Biochemist: The target is a GIY-YIG domain-containing protein, or possibly one domain of it, and the binder is a nanobody.

Target: MAKPWFVYILHCSDDSLYTGITTNIERRLLEHNQGGVKSAKYTRNRLPVKMVHHEQCQCRSSATKREMAIKKLTKKKKLQLIAAS

Starting nanobody: EVQLVESGGGVVQPGGSLRLSCAASGFTLSDHIVYWYRQAAGIERELIASILGGSLIDYVDSVKGRFTISRDNSENTMYLQMNSLRAEDTGLYYCASKERPSVISPKGNEKYWGQGTLVTVSS

Co-folded model of the target and the binder:
């Protein structure tokens, strides 16, 4: 059973951009905004967060590689990626 | 019905200024990511400015420092202030917007487009 993996970008309340991976975009967005133990330390102090981008990947490994690639982009390149999608 | 309507285009001399407006109806503009594009004759449509939040704004290098994108959520309107205009700024200017994705939508986040407003910079 192949679960889809996604890489995503959140727009945080301080205008920063957060990149992560998940198997379920809607659930993960809710977990972030709830701010509990299932959220991330980075976003917990930067709520609310809003989804601005996601991509489906073939597997967890490819999602992790894509996540690393996106994290290395400059802010300008991330905004260009968001605009293209 | 979702609509974006641009206005404010016209003829202006080099060094002059124009302010473009993009009025949104059928949706709340603050829930969208908003953009300005331009297209000169014979050239591909070019993204020139985007705004996601208060300080999350991007410009193409050729307009940086001369153009300012902004949004007035109470008027449901986006603006492009264009200063120090040059002949190469001549073209058809479009506003565009798209919803922030909240579910899997591999092709569902297409941009809504206005019809464009013409800017001509000439002596």
């Amino acid at each position: 059973m192949a679960k889809p993996w996604f890489v995503y970008i959140l727009h945080c309340s301080d205008d920063s951009l957060y990149t992560g991976i998940t198997t379920n975009i809607e659930r993960r967005l809710l977990e972030h905004n709830q701010g509990g133990v299932k959220s991330a330390k980075y976003t917990r102090n930067r709520l609310p967060v809003k989804m601005v981008h996601h991509e489906q990947c073939q597997c967890r490994s490819s999602a992790t590689k894509r996540e690393m690639a996106i994290k290395k982009l400059t802010k300008k390149k991330k905004l260009q990626l968001i605009a293209a999608s | 019905e979702v609509q974006l309507v641009e206005s404010g285009g016209g003829v202006v001399q080099p060094g002059g200024s124009l302010r473009l407006s993009c009025a949104a109806s059928g949706f709340t503009l603050s829930d969208h990511i908003v953009y300005w594009y331009r297209q000169a004759a014979g050239i591909e449509r070019e993204l020139i400015a985007s705004i996601l939040g208060g300080s999350l704004i991007d410009y193409v290098d050729s307009v940086k420092g001369r153009f300012t994108i902004s949004r007035d959520n109470s008027e449901n309107t986006m603006y492009l202030q264009m200063n120090s205009l040059r002949a190469e700024d001549t073209g058809l200017y479009y506003c565009a917007s798209k919803e922030r994705p909240s579910v899997i939508s591999p092709k569902g986040n297409e941009k809504y487009w206005g019809q464009g407003t013409l800017v001509t910079v000439s002596s």

Where do they meet?

Structural biologist: On a surface of target strands and helices. The binder's CDR2 lies against target D15, L17, K75, K76 and L79, while CDR3 follows the strand from K50 to H54 and also reaches the target's C-terminus. Numbering is sequential along each chain, with no antibody scheme. All the structures and binding outcomes we discuss are computed rather than measured.

Biochemist: With Y35S/D58V, is predicted binding tightened or loosened?

Structural biologist: Loosened, by the look of it. Binder Y35 rests on target A83, a contact serine gives up. Binder V58 still touches target L79 but cannot keep aspartate's salt bridge to K76. Binder D61 pairs with that lysine instead, while Y59 loses its backbone hydrogen bond to it. Either substitution could be responsible. The starting design remains the incumbent, the best so far and the parent of each new mutant.

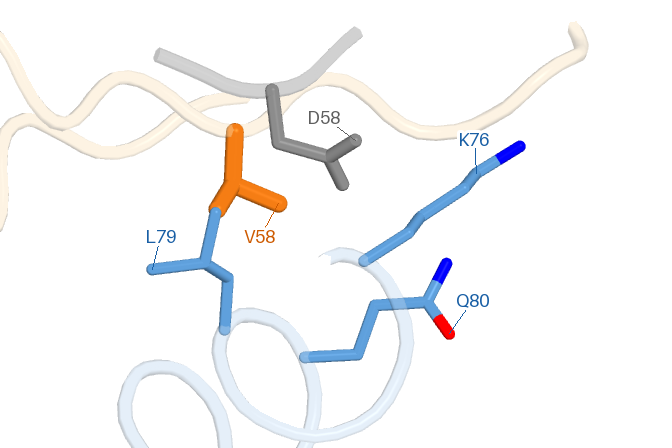
D58V beside target K76, L79 and Q80, with the old side chain gray, the new one orange and target residues blue. Here and below, any dashes link polar atoms that lie close in one sampled model; the description keeps to bonds found in a majority of the models.

Biochemist: I'm curious whether S55Y/K98Y leaves the target bound more firmly than the incumbent does.

Structural biologist: No, far less firmly, according to the prediction. Binder S55 hydrogen-bonds to target D15, and binder K98 to target I82 and S85. Bulky rings may fit these polar contacts poorly, but the mutant cannot be placed reliably, so its contacts are unknown.

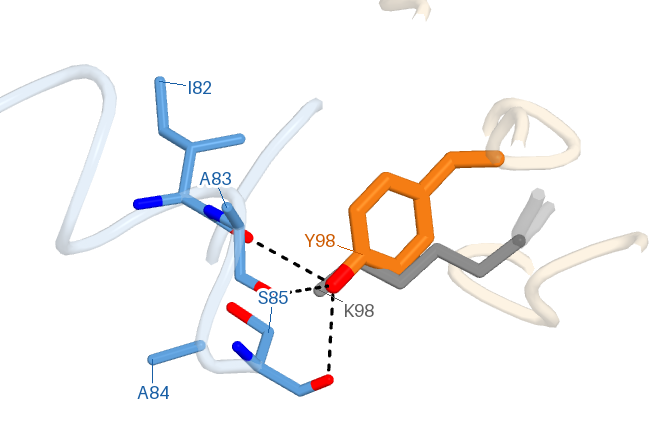
K98Y beside target I82, A83, A84 and S85.

Biochemist: Is L56G expected to increase affinity?

Structural biologist: No; a decrease is expected. In CDR2, L56 nestles among target H11, D15, L17, K75 and L79. No dependable arrangement emerges with glycine, which presumably leaves that partly hydrophobic patch unfilled and makes the loop more flexible.

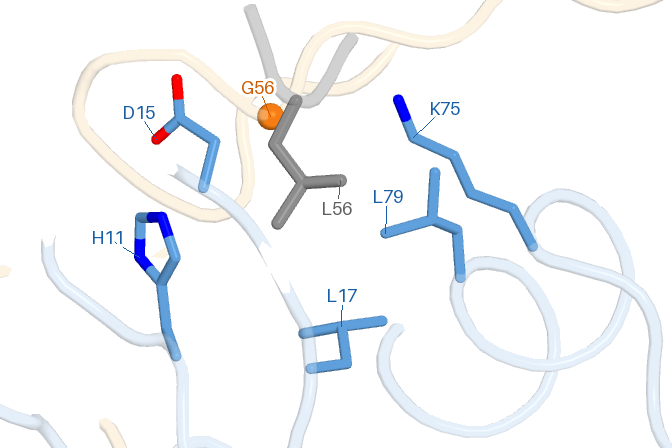
L56G laid onto the earlier design's pose, with target H11, D15, L17, K75 and L79.

Biochemist: Does L56V/K98D improve predicted binding?

Structural biologist: No, it makes it much worse, and the docking is uncertain. Valine has less reach than leucine toward target L17 and L79. Aspartate at binder position 98 cannot donate lysine's hydrogen bonds to the target backbone. Both are plausible costs, but this mutant doesn't separate them.

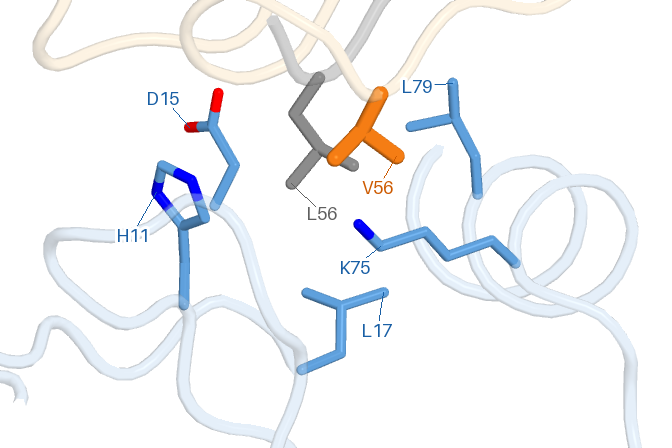
L56V among target H11, D15, L17, K75 and L79.

Biochemist: Does L56K tighten or loosen the modelled binding?

Structural biologist: It loosens it greatly, leaving no trustworthy picture of the complex. Lysine has length, but would bring a positive charge to target L17 and L79, close to K75. Together with the glycine and valine mutants, this suggests the position needs both nonpolar character and enough bulk.

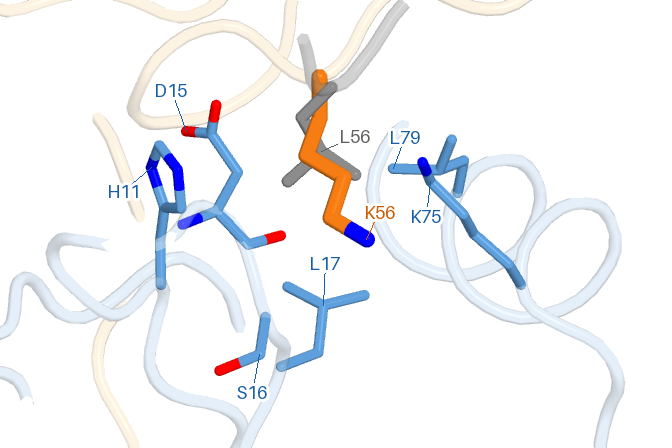
L56K laid onto the earlier design's pose, with target H11, D15, L17, K75 and L79.

Biochemist: Would G53P/V103I hold the target more firmly than the incumbent?

Structural biologist: No, much less firmly in the prediction. Binder G53 grazes target H11 and D15, while V103 in CDR3 touches target E26 and makes a backbone hydrogen bond to H54. Proline might distort CDR2, or isoleucine crowd CDR3, but without a reliable structure that is conjecture.

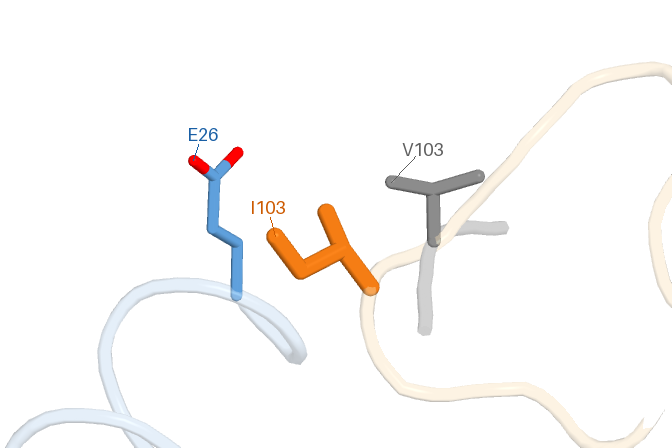
V103I beside target E26.

Biochemist: Is K98L/I104L expected to raise affinity?

Structural biologist: No; little change is expected, and the incumbent stays. Binder K98 gives up its hydrogen bonds, I104 its contact with target F6, and neither leucine settles on the target. New interactions may compensate: binder D31 forms a salt bridge with target K50, and binder G54 and R100 hydrogen-bond to target D15 and H11, respectively. So losing K98's bonds probably doesn't by itself explain the earlier tyrosine and aspartate mutants.

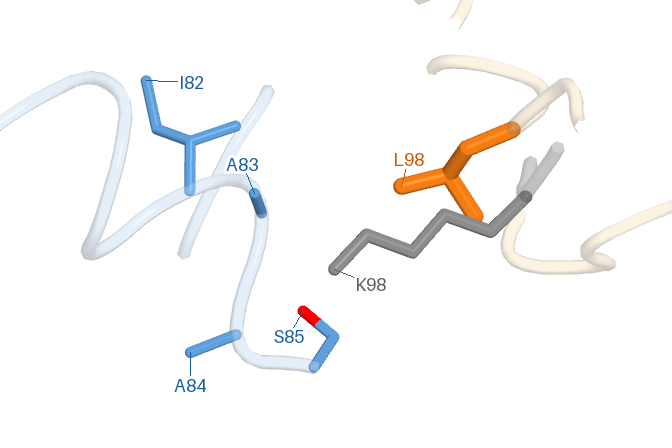
K98L beside target I82, A83, A84 and S85.

Biochemist: Does S102Y improve binding?

Structural biologist: Yes, it is predicted to. In CDR3, S102 only brushes target I25 and E26, whereas tyrosine lies against target K50, whose long aliphatic stem suits an aromatic ring. Binder P101 gains a backbone-to-backbone hydrogen bond with target M51 while leaving V52 and H53. The bonds from binder G54 and R100 to target D15 and H11 appear here too, though the neutral K98L/I104L also has them. The ring and the backbone pairing seem likelier explanations. S102Y becomes the incumbent.

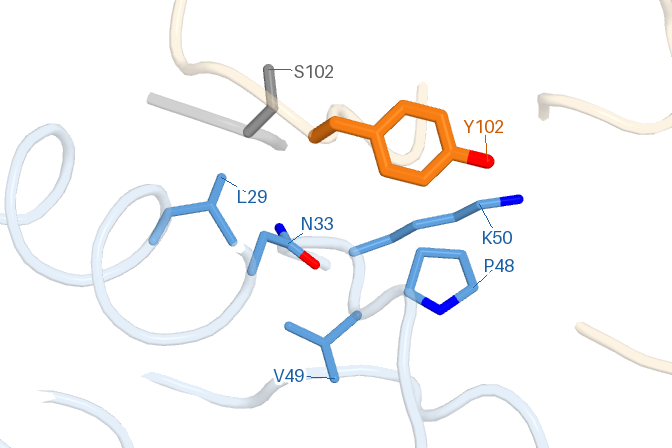
S102Y, with the old binder laid onto the new pose, near target L29, N33, P48, V49 and K50.

Biochemist: With D31G/R100G added, is predicted binding tightened or loosened?

Structural biologist: Loosened, it seems. In CDR1, D31 hardly meets target K50, and glycine gains a backbone hydrogen bond there. But removing binder R100's side chain sacrifices its bond to target H11 and its packing against K50 and V52. The backbone pairing with target M51 also goes, as does binder I104's contact with target E26. CDR3 may be less well supported, though either glycine could contribute.

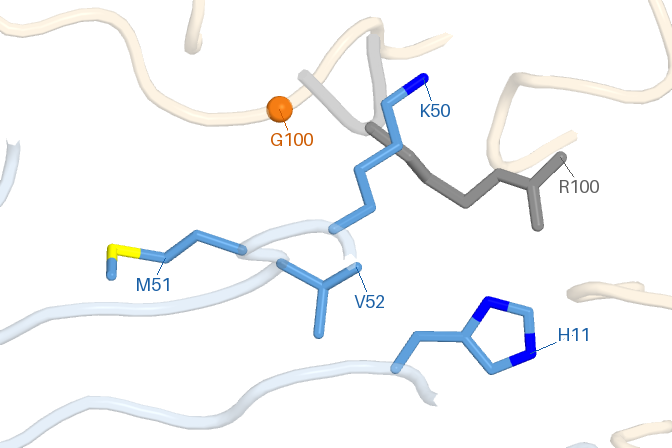
R100G beside target H11, K50, M51 and V52.

Biochemist: I'd like to know whether Y59E gives a firmer hold than the incumbent.

Structural biologist: No, a far weaker one is predicted, with no convincing placement on the target. Binder Y59 bonds to target K76 through its backbone, which glutamate could also do, so the contacts don't explain this. Perhaps the ring supports the nanobody's own structure around CDR2.

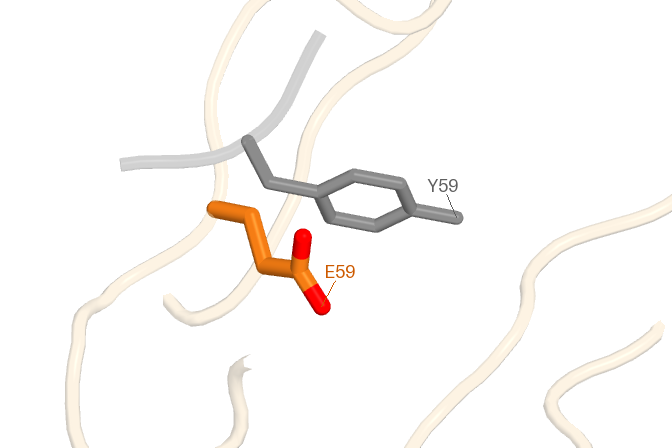
Y59E, with no target residue close enough to be drawn.

Biochemist: Should we expect S55T to increase affinity?

Structural biologist: Yes, an increase is expected. Threonine keeps serine's backbone and side-chain hydrogen bonds to target D15, and elsewhere binder D31 gains a salt bridge with target K50. The branched side chain may steady CDR2 while preserving the hydroxyl, though the local contacts look alike. The incumbent now carries S55T/S102Y.

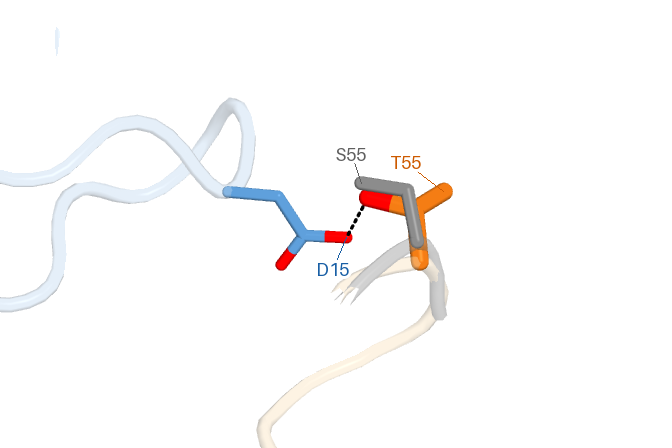
S55T beside target D15.

Biochemist: Does G53H/R100I improve computed binding?

Structural biologist: No, it makes it worse. The binder's new histidine meets target H11 and hydrogen-bonds to D15, where glycine scarcely reaches, but binder G54 loses its own bond to D15. Isoleucine keeps arginine's packing against target K50 and V52 without the bond to H11. In CDR1, D31 loses its salt bridge and I33 its contact with target V52. The losses apparently outweigh the gains, with neither substitution isolated.

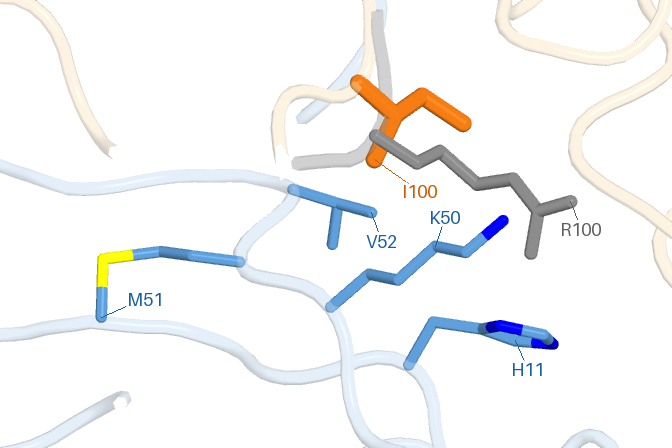
R100I beside target H11, K50, M51 and V52.

Biochemist: With V103F, is binding tighter or looser?

Structural biologist: Looser, as modelled. In the incumbent, V103 only skims target L29. Phenylalanine reaches target E26, but its binder neighbour I104 loses contact with both E26 and L29. The ring probably displaces a residue better suited to that helix.

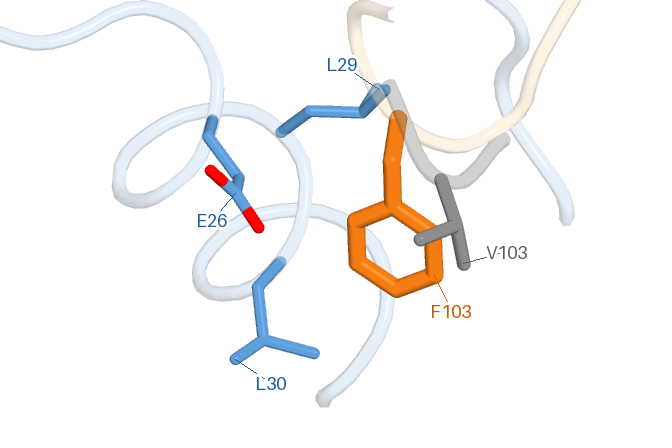
V103F beside target E26, L29 and L30.

Biochemist: Does R100L leave the target more firmly bound than the incumbent does?

Structural biologist: No, less firmly, by the prediction. Binder R100 sits near the positive charge of target K50, and leucine removes that potential repulsion while still touching K50 and V52. However, it cannot hydrogen-bond to target H11. Arginine seems to offer more than its charge costs.

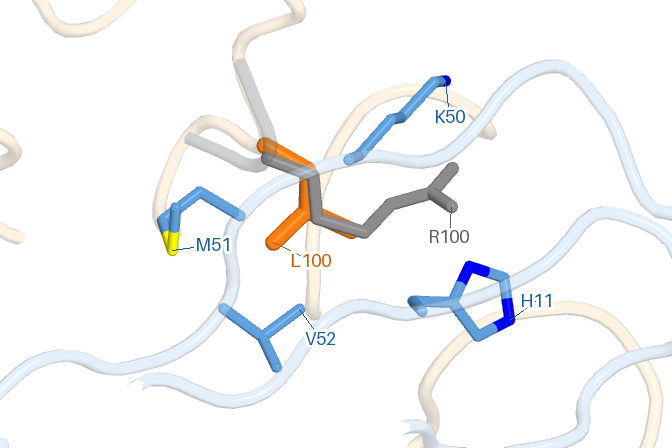
R100L beside target H11, K50, M51 and V52.

Biochemist: Is R100Y expected to increase affinity?

Structural biologist: No; a decrease is expected. Tyrosine retains both the bond to target H11 and the packing against K50 and V52, so those alone are not enough. Binder P101 loses its backbone pairing with target M51, and I104 comes away from target L29 and M51. I infer that arginine's long, flexible side chain can bond to H11 while leaving the rest of CDR3 seated, which none of these replacements manages.

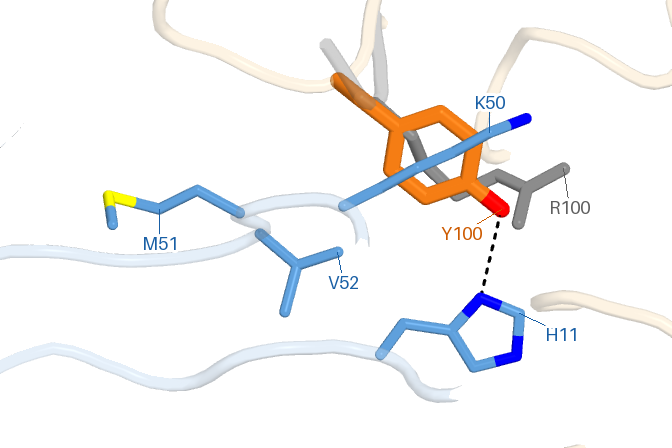
R100Y beside target H11, K50, M51 and V52.

Biochemist: Does Y35L improve predicted binding?

Structural biologist: No, it worsens it. Leucine at this CDR1 position touches target A83 just as tyrosine does, so the contacts offer no clear reason. A broad ring may cover that small alanine better, which would also fit the earlier mutant containing Y35S.

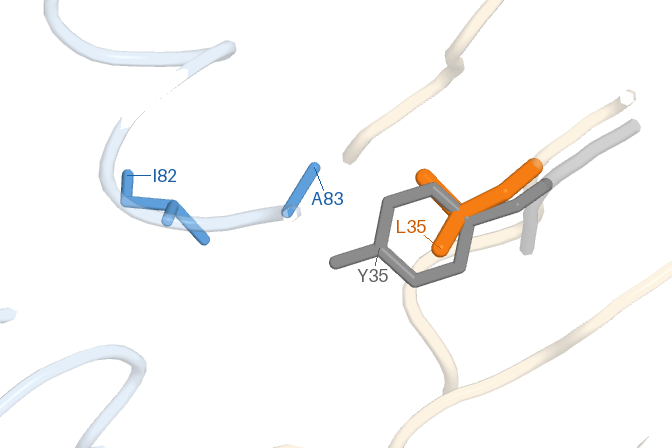
Y35L beside target I82 and A83.

Biochemist: With P101L/N109L, is modelled binding tightened or loosened?

Structural biologist: Tightened, by the look of it. Binder N109 has no lasting contact, whereas L109 lies against target V52 and H53, adding nonpolar cover to the strand. Binder L101 keeps the backbone bond to target M51 but loses proline's packing there. Binder K98 and R100 gain packing against target I82 and H11, respectively, while binder D31 loses its salt bridge, L52 leaves target V52 and D58 leaves target L79. The L109 contact is an appealing explanation, but neither substitution appears alone. Both join the incumbent.

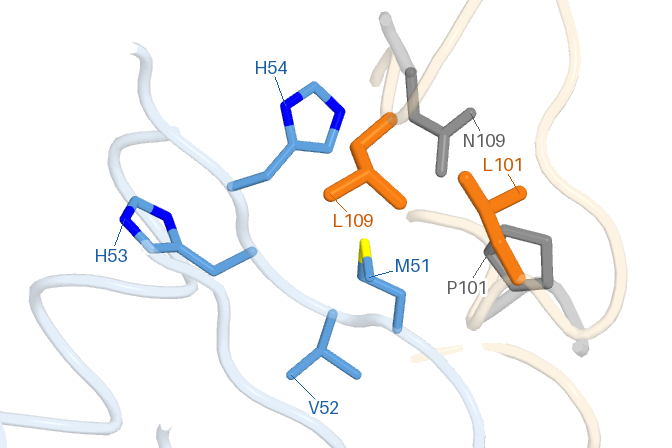
P101L/N109L beside target M51, V52, H53 and H54.

Biochemist: Which design is best overall?

Structural biologist: The one carrying S55T/P101L/S102Y/N109L. It is predicted to bind far better than the starting nanobody, and its interface is modelled with confidence.

Final nanobody: EVQLVESGGGVVQPGGSLRLSCAASGFTLSDHIVYWYRQAAGIERELIASILGGTLIDYVDSVKGRFTISRDNSENTMYLQMNSLRAEDTGLYYCASKERLYVISPKGLEKYWGQGTLVTVSS

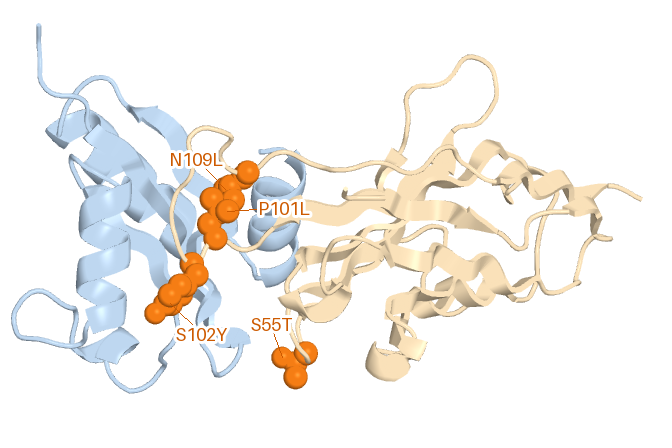
The whole final complex, with the target pale blue, the binder pale orange and side chains that differ from the start as orange spheres.

Biochemist: So what does this target want from a binder?

Structural biologist: In CDR2, the predictions favor a small hydroxyl side chain at 55, threonine over serine, bonding to target D15, and leucine at 56 against target L17, K75 and L79. They favor keeping binder D58 and Y59 by target K76, and the CDR1 ring of Y35 over target A83.

In CDR3, they favor arginine at 100 reaching target H11, a backbone at 101 that pairs with target M51, and tyrosine at 102 against target N33, P48 and K50. Leucines at 101 and 109 are favored as a pair, the latter covering target V52 and H53. Position 103 seems best kept small, leaving binder I104 room against target I25, E26, L29 and M51.

They argue against stripping or charging the side chain at 56, putting glutamate at 59, replacing R100 or placing phenylalanine at 103. Changes to binder G53, and tyrosine or aspartate at 98, also fare poorly, though only double mutants speak to them. An added contact seems most useful when it leaves the binder's hydrogen bonds to target H11, D15 and M51 in place.